Side-chain changes in a nanobody designed against the KH-like domain of Der

The target is the KH-like domain of the GTPase Der from Coxiella burnetii: QELTTGQLTRALEKAVAEHEPPLVKGRRIRLRYAHLGARHPLTIVVHGKQTKSLPQSYSRYLANYFRKTFNFIGVPVHIKLKTDP

The starting binder is a nanobody of 118 residues: ELQLVESGGGLVQAGGSLTVSCAASGFTFSDYEMHWSRQAPGKERELVATINFLGIINYADTVKGRFTISRDNAKNTLYLQMNSLKPEDTAMYYCARYNIVRDLVDYWGQGTQVTVSG

Computed backbone of the complex, before any changes:
């Protein structure tokens, strides 16, 4: 299955629209785009603002959303967060 | 309000072809994974094919190579092209909207009957 930055970012946008990240200490977490980081293990890098505050439960939500969207049956999906400059 | 309305069912001879359609309204069709499922009398409803918002498609093994799911987001319409039909394909065919967050179908159409005679 091909994993382009465009496809991953569209899936991220849908996931956020369906269930926005929680406010953390009054700060809004902004997730801006995603790309493939590694295939072994499958790792998706998500870029945004305030990403260090993202709860682990939300990262699991994103991993599950990507897994279902791209049909990664039986494949763990790892989320790596990066803060934009 | 939200509607899923199937059409195009009918009687067809074994080996024949038929296309069923589903007209969607009341929601942003292009945002959703859509399913075709079917139910034969006395049997459980079974998933036939899926197509998500990125165009990624899955088929049940029993129809792979014979059926083609597609969508036209400009017309809010889901299609199922059925070729090489068998009597075992006889069923009510349902259009469904999938909720990925809840991992379930949250809306079903009324269905359209497909009957394949031997």
């Amino acid at each position: 299955q091909e994993l382009t930055t465009g496809q991953l970012t569209r899936a991220l946008e849908k996931a956020v629209a369906e269930h926005e990240p929680p406010l953390v200490k009054g700060r809004r977490i902004r997730l801006r785009y995603a790309h493939l980081g590694a295939r072994h293990p499958l790792t998706i890098v998500v870029h945004g603002k305030q990403t260090k505050s993202l709860p682990q439960s939300y990262s699991r939500y994103l991993a599950n959303y990507f897994r279902k969207t791209f049909n990664f049956i039986g494949v763990p999906v790892h989320i790596k967060l990066k803060t934009d400059p | 309000e939200l509607q899923l309305v199937e059409s195009g069912g009918g009687l067809v001879q074994a080996g024949g072809s038929l296309t069923v359609s589903c007209a969607a309204s009341g929601f942003t069709f292009s945002d959703y994974e859509m399913h075709w499922s079917r139910q034969a009398p006395g049997k459980e409803r079974e998933l036939v094919a899926t197509i998500n918002f990125l165009g990624i498609i899955n088929y049940a093994d029993t129809v792979k190579g014979r059926f083609t799911i597609s969508r036209d987001n400009a017309k809010n319409t889901l299609y199922l092209q059925m070729n090489s039909l068998k009597p075992e394909d006889t069923a009510m065919y349902y259009c469904a909207r999938y909720n990925i967050v809840r991992d379930l179908v949250d809306y079903w159409g009324q269905g359209t009957q497909v009957t394949v005679s031997g």

Numbering runs sequentially along each chain and follows no antibody scheme. All structures and binding changes here come from a model's predictions, and none is measured.

The site is mostly helical. The target offers nonpolar and aromatic surface at A11, Y61, Y65 and F70, polar groups at Q7, T69 and the loop residue N71, positive charges at R10, K14 and K68, and a negative charge at E18. The binder meets it with three loops: CDR1 through D31, CDR2 through N52, F53, L54, I56 and N58, and CDR3 through I100, V101 and D103.

The first candidate is Y98->F/N99->F in CDR3, where Y98 only grazes target K68 and N99 has no steady partner. In this variant, the predicted interaction with the target is weakened. The model cannot place the binder confidently, so contacts offer no explanation.

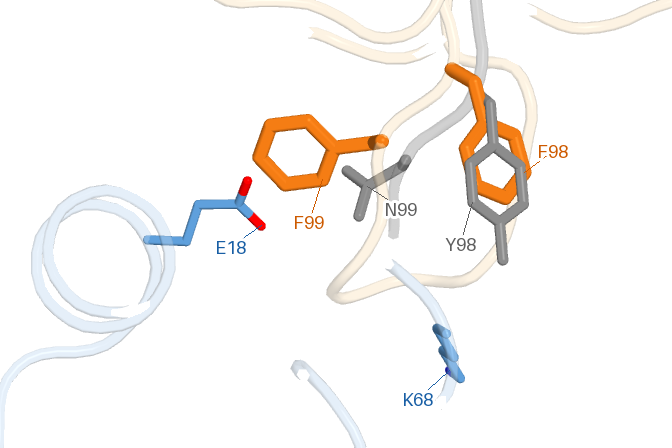
Y98->F/N99->F near target E18 and K68, with old side chains in gray, new ones in orange and target residues in blue. Dashes in these pictures mark polar contacts in a single prediction; some don't hold up in repeat predictions, and the text doesn't count them.

L54->D/V101->K puts charges where L54 lies against target Q7, R10 and F70, and V101 against target E18. The predicted outcome for engagement is a loss, with no reliable pose. Both charges look complementary to their neighbors, but they may not repay the lost nonpolar contact.

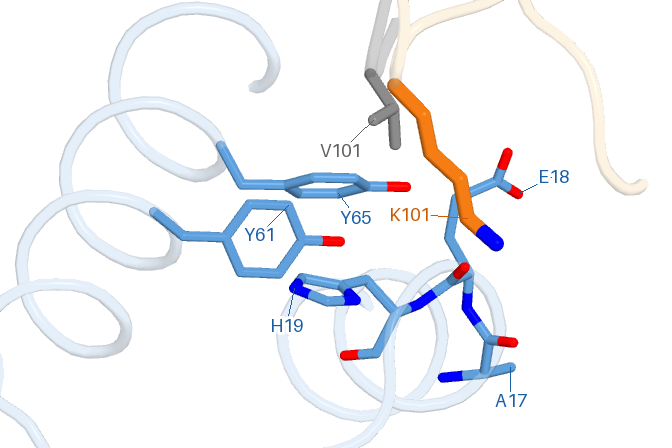
V101->K laid onto the earlier design's pose, near target E18, Y61 and Y65.

D103->W replaces a small CDR3 acid that touches target K68 with a bulky indole. The model suggests that this leaves affinity lower than before. The binder's placement is uncertain, and the added bulk is one possible cause.

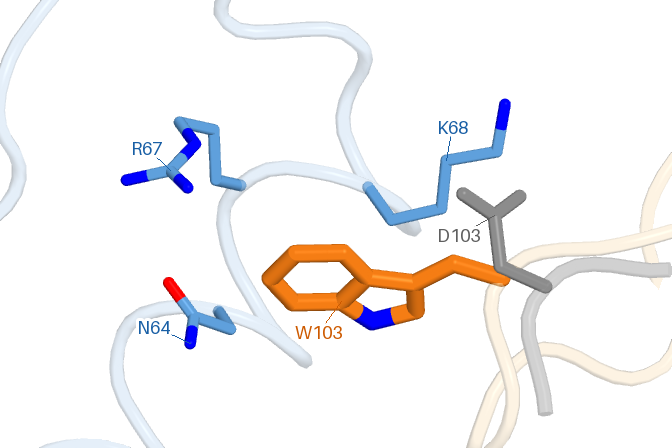
D103->W with target N64, R67 and K68.

I100->V/V101->G trims two CDR3 residues. I100 rests on target Y65, K68 and T69, with a backbone hydrogen bond to K68, while V101 touches target E18. The pair is predicted to be affinity-reducing. No dependable complex emerges; less packing surface or a more flexible loop could be responsible.

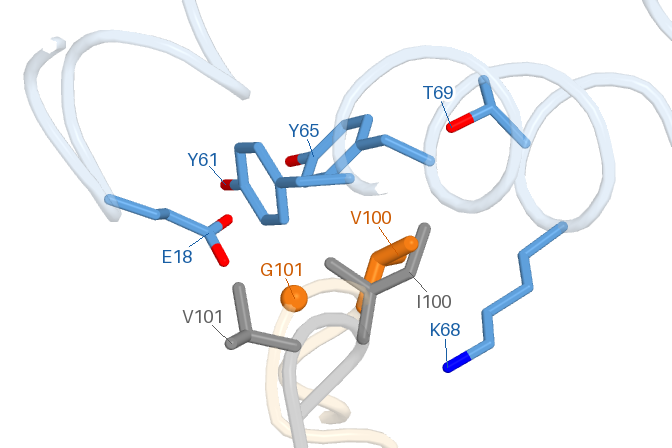
I100->V/V101->G with target E18, Y65, K68 and T69.

F53->M/D103->Q removes the CDR2 ring that covers target A11, K14 and T69, and neutralizes the acid beside target K68. When it comes to this pair, modelled binding gets worse, and the pose is unresolved. Flexible methionine may substitute poorly for a flat ring, though the two effects cannot be separated.

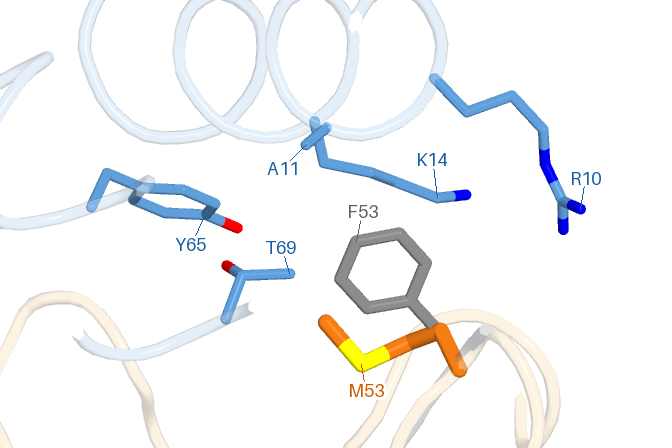
F53->M laid onto the earlier design's pose, near target A11, K14 and T69.

I56->T/I100->Y changes two isoleucines, I56 against target Q1 and F70, and I100 against target Y65, K68 and T69. In this variant, the computed interaction is weakened. There is no trustworthy pose to inspect, but both mutations bring hydroxyls that could be costly to bury.

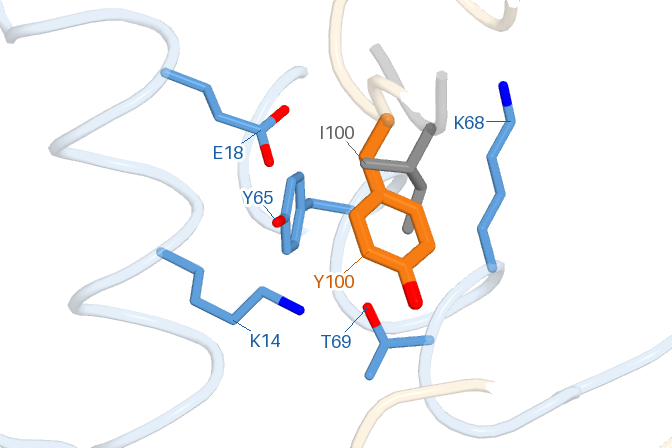
I100->Y with target Y65, K68 and T69.

F53->L/L54->N alters the CDR2 neighbors that together cover target Q7, R10, A11, K14, T69 and F70. The expected result for engagement is a loss. The model settles on no clear arrangement, perhaps because this hydrophobic patch on the binder becomes smaller and more polar.

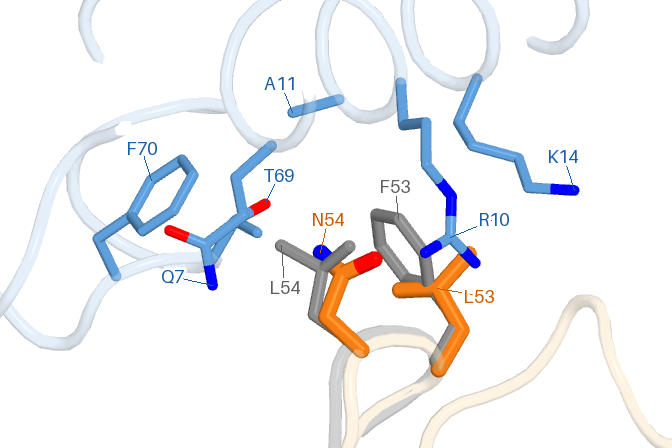
F53->L/L54->N laid onto the earlier design's pose, near target R10, A11, K14 and F70.

L54->S changes only the leucine that meets target Q7, R10 and F70. The model puts affinity lower than before and cannot position the binder with confidence. As a single mutation, it suggests that leucine's size and nonpolar surface matter here.

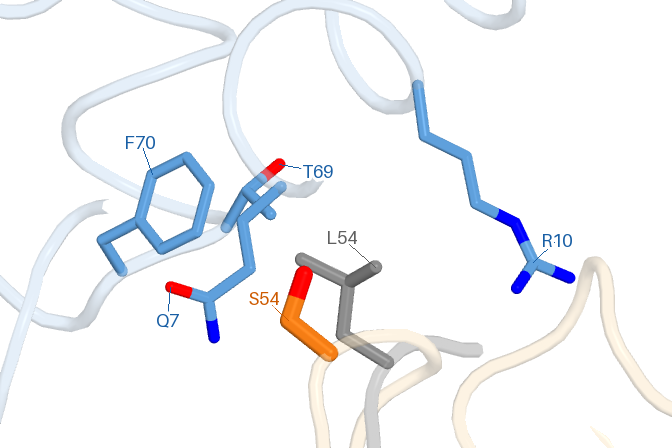
L54->S with target Q7, R10 and F70.

I56->T/D103->Q combines two mutations already seen, at the contact with target Q1 and F70 and the contact with target K68. The prediction marks it as affinity-reducing. Without a reliable structure or either mutation alone, the cause stays open.

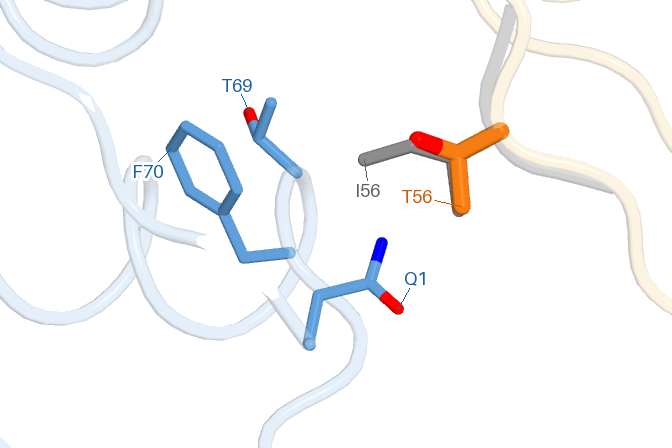
I56->T laid onto the earlier design's pose, near target Q1, T69 and F70.

F53->Y/V101->R adds a hydroxyl to the ring over target A11, K14 and T69, and a positive charge where valine meets target E18. Here predicted binding gets worse, with no convincing pose. As with lysine earlier, a long basic side chain may not fit position 101, although the tyrosine could also be responsible.

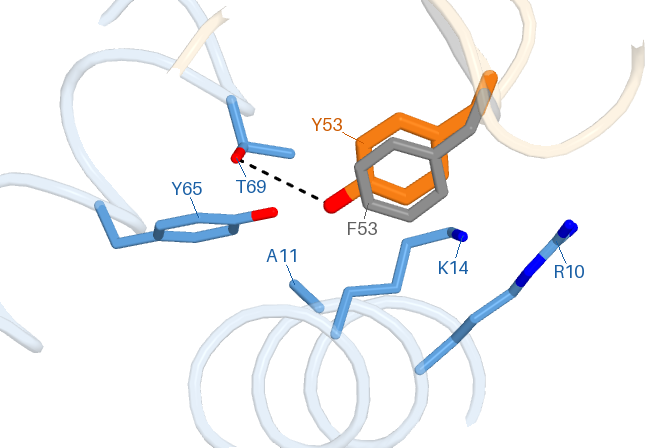
F53->Y with target A11, K14, Y65 and T69.

Y98->E/N99->A returns to the tyrosine that brushes target K68 and the asparagine with no lasting contact. In this variant, the modelled interaction is weakened. The placement is too uncertain to show whether the new acid reaches the lysine.

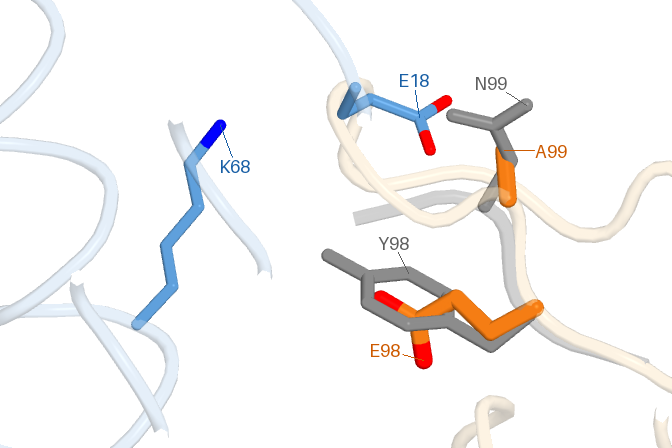
Y98->E/N99->A laid onto the earlier design's pose, near target E18 and K68.

N52->T replaces the CDR2 amide that hydrogen bonds to the backbone of target T69. The computed outcome for engagement is a loss. No firm pose results, but the shorter, branched threonine plausibly cannot make the same bond. The starting sequence is still the best design so far.

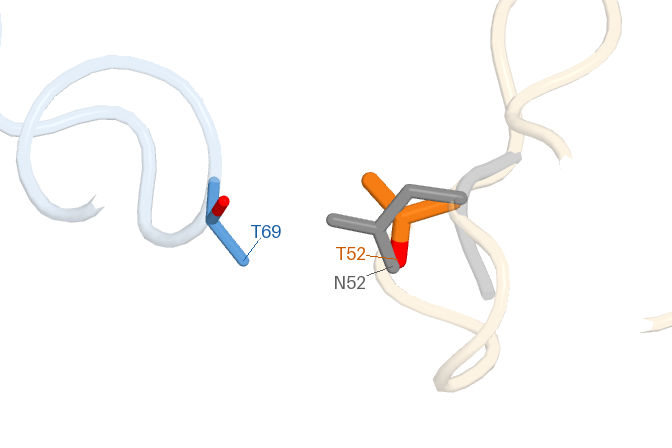
N52->T laid onto the earlier design's pose, near target T69.

E33->L/V101->A removes a CDR1 acid with no steady target contact and shortens the valine against target E18. The model suggests that this leaves affinity higher than before, and it becomes the best design so far. A101 nestles against target E18 and Y61 and makes a backbone hydrogen bond to E18, while L33 has no steady partner. Target K68 gains packing from binder Y98 and a salt bridge from D103, but loses its backbone hydrogen bond with I100. Binder I56 also leaves target Q1, and N58 loses its hydrogen bond to target N71. The smaller alanine probably lets CDR3 sit closer, though an indirect contribution from L33 is possible.

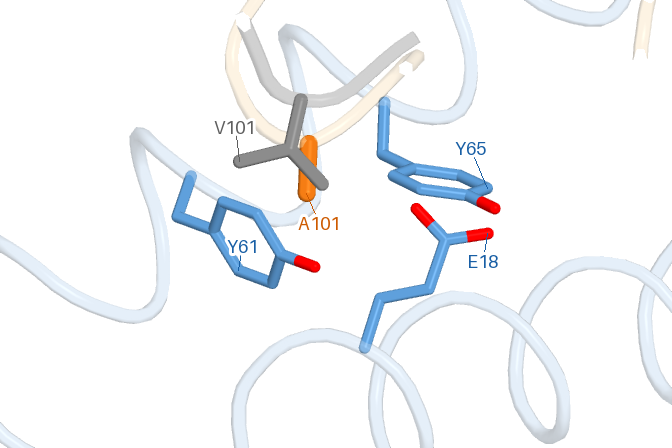
V101->A with target E18, Y61 and Y65.

On that background, I100->P/A101->V replaces the isoleucine against target Y65 and K68 and the alanine against target E18 and Y61. This candidate is predicted to be strongly affinity-reducing, and it has no credible pose. Proline restricts the backbone and lacks an amide hydrogen, so it may distort the loop, while valine may crowd it.

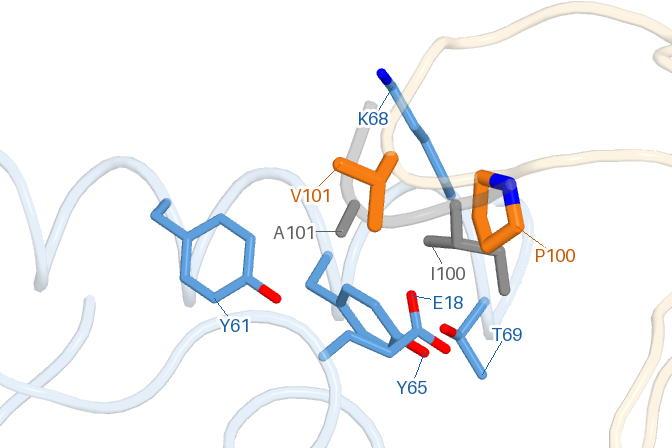
I100->P/A101->V with target E18, Y61, Y65 and K68.

N99->R lengthens a CDR3 residue that now just skims target E18. With this mutation, predicted binding gets much better, and it is carried forward. R99 lies along target E18 and forms a salt bridge with it. Binder I100 gains a backbone hydrogen bond to the same glutamate, and N58 recovers its bond to target N71. The gain belongs to this one mutation, most likely because arginine has both the reach and the charge to pair with the carboxylate.

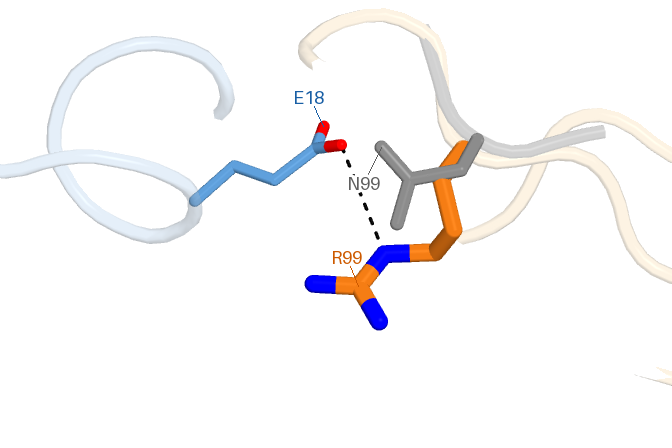
N99->R with target E18.

F29->V/D103->G shrinks a CDR1 residue with no steady target contact and removes the side chain that touches target K68 and forms a salt bridge with it. In this variant, the predicted interaction is strengthened, making it the best design so far. Neither new residue holds a contact. Binder D31 trades packing against target K14 for a backbone hydrogen bond, and I100 loses its backbone bond to target E18. These contacts do not readily explain the gain; glycine may relax CDR3, or valine may shift CDR1.

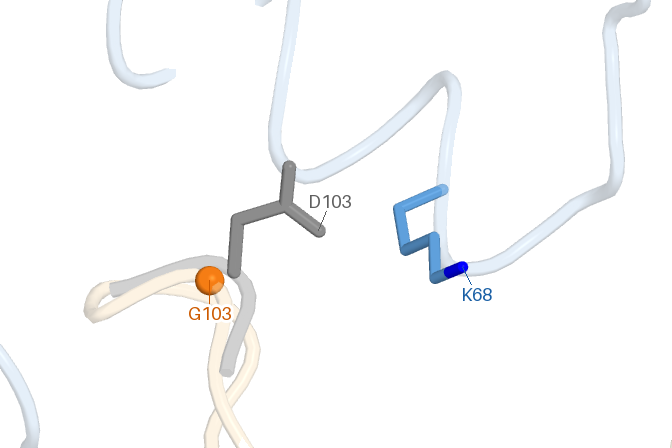
D103->G with target K68.

I100->F/A101->V enlarges both the residue on target Y65 and K68 and its neighbor on target E18 and Y61. The predicted outcome for engagement is a large loss. F100 reaches all four target residues and makes a backbone hydrogen bond to E18, but V101 gives up alanine's contacts and moves to target H19. The larger pair seems to displace the loop, so a wider footprint for one residue need not help.

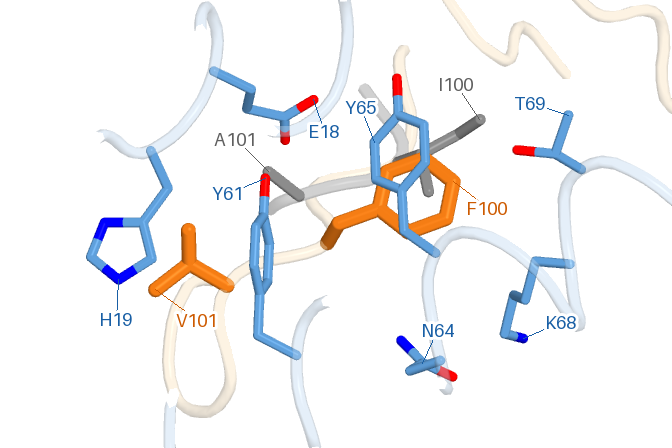
I100->F/A101->V with target E18, H19, Y61, Y65 and K68.

R99->S/A101->V changes two partners of target E18, the salt-bridging arginine and the alanine with its backbone hydrogen bond. The model suggests that affinity ends up far lower. S99 makes no steady contact, and V101 touches target E18 and Y61 without the hydrogen bond. Binder D31 also loses its salt bridge to target K14, and L54 its contact with target Q7. A looser hold on E18 probably unsettles the wider interface.

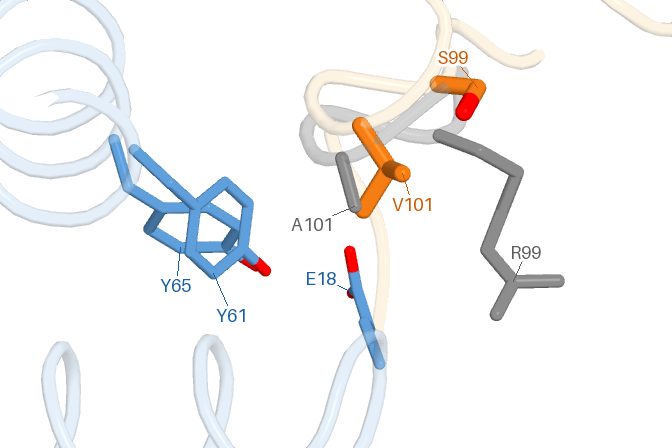
R99->S/A101->V with target E18, Y61 and Y65.

F53->W/I100->L enlarges the ring that now spans target R10, A11, K14, Y65 and T69, and reshapes the side chain on target Y65 and K68. The prediction is strongly affinity-reducing. W53 no longer meets R10 or A11, whereas L100 keeps its packing partners and adds a backbone hydrogen bond to target E18. Binder D31 loses its salt bridge, L54 leaves target R10, and Y98 leaves target K68. An oversized indole is a likely cause, but neither mutation is tested alone.

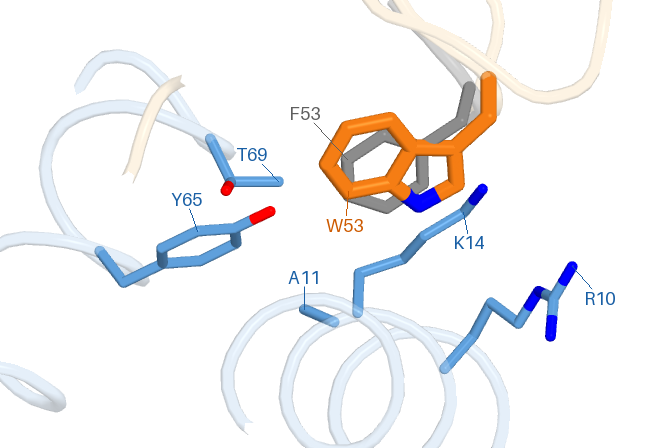
F53->W with target R10, A11, K14, Y65 and T69.

The best design overall carries F29->V/E33->L/N99->R/V101->A/D103->G. It is predicted to bind far better than the start, with a confidently modelled interface.

Its sequence is: ELQLVESGGGLVQAGGSLTVSCAASGFTVSDYLMHWSRQAPGKERELVATINFLGIINYADTVKGRFTISRDNAKNTLYLQMNSLKPEDTAMYYCARYRIARGLVDYWGQGTQVTVSG

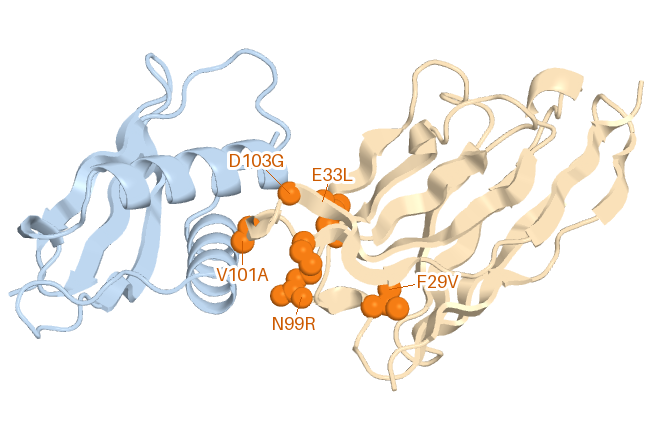
The whole final complex, with the target in pale blue, the binder in pale orange and side chains that differ from the start as orange spheres.

The predictions favor a binder that holds target E18 in two ways, through a salt bridge from arginine at 99 and a backbone hydrogen bond from alanine at 101, which also meets target Y61. Beside them, binder I100 covers target Y65 and K68, and Y98 rests on K68. In CDR2, they favor keeping phenylalanine at 53 over target A11 and its neighbors, with aliphatic L54 and I56 against target F70. Polar links complete the interface, from binder D31 to target K14, N52 to the backbone of target T69, and N58 to target N71. Binder position 103 can do without its acid, at least as glycine alongside V29.

The predictions argue against a small polar residue at 54, threonine at 52 and tryptophan at 103. Every candidate that replaces F53, I56, Y98 or I100, or puts something larger than alanine at 101, also fares worse in the model, although that evidence comes from paired mutations.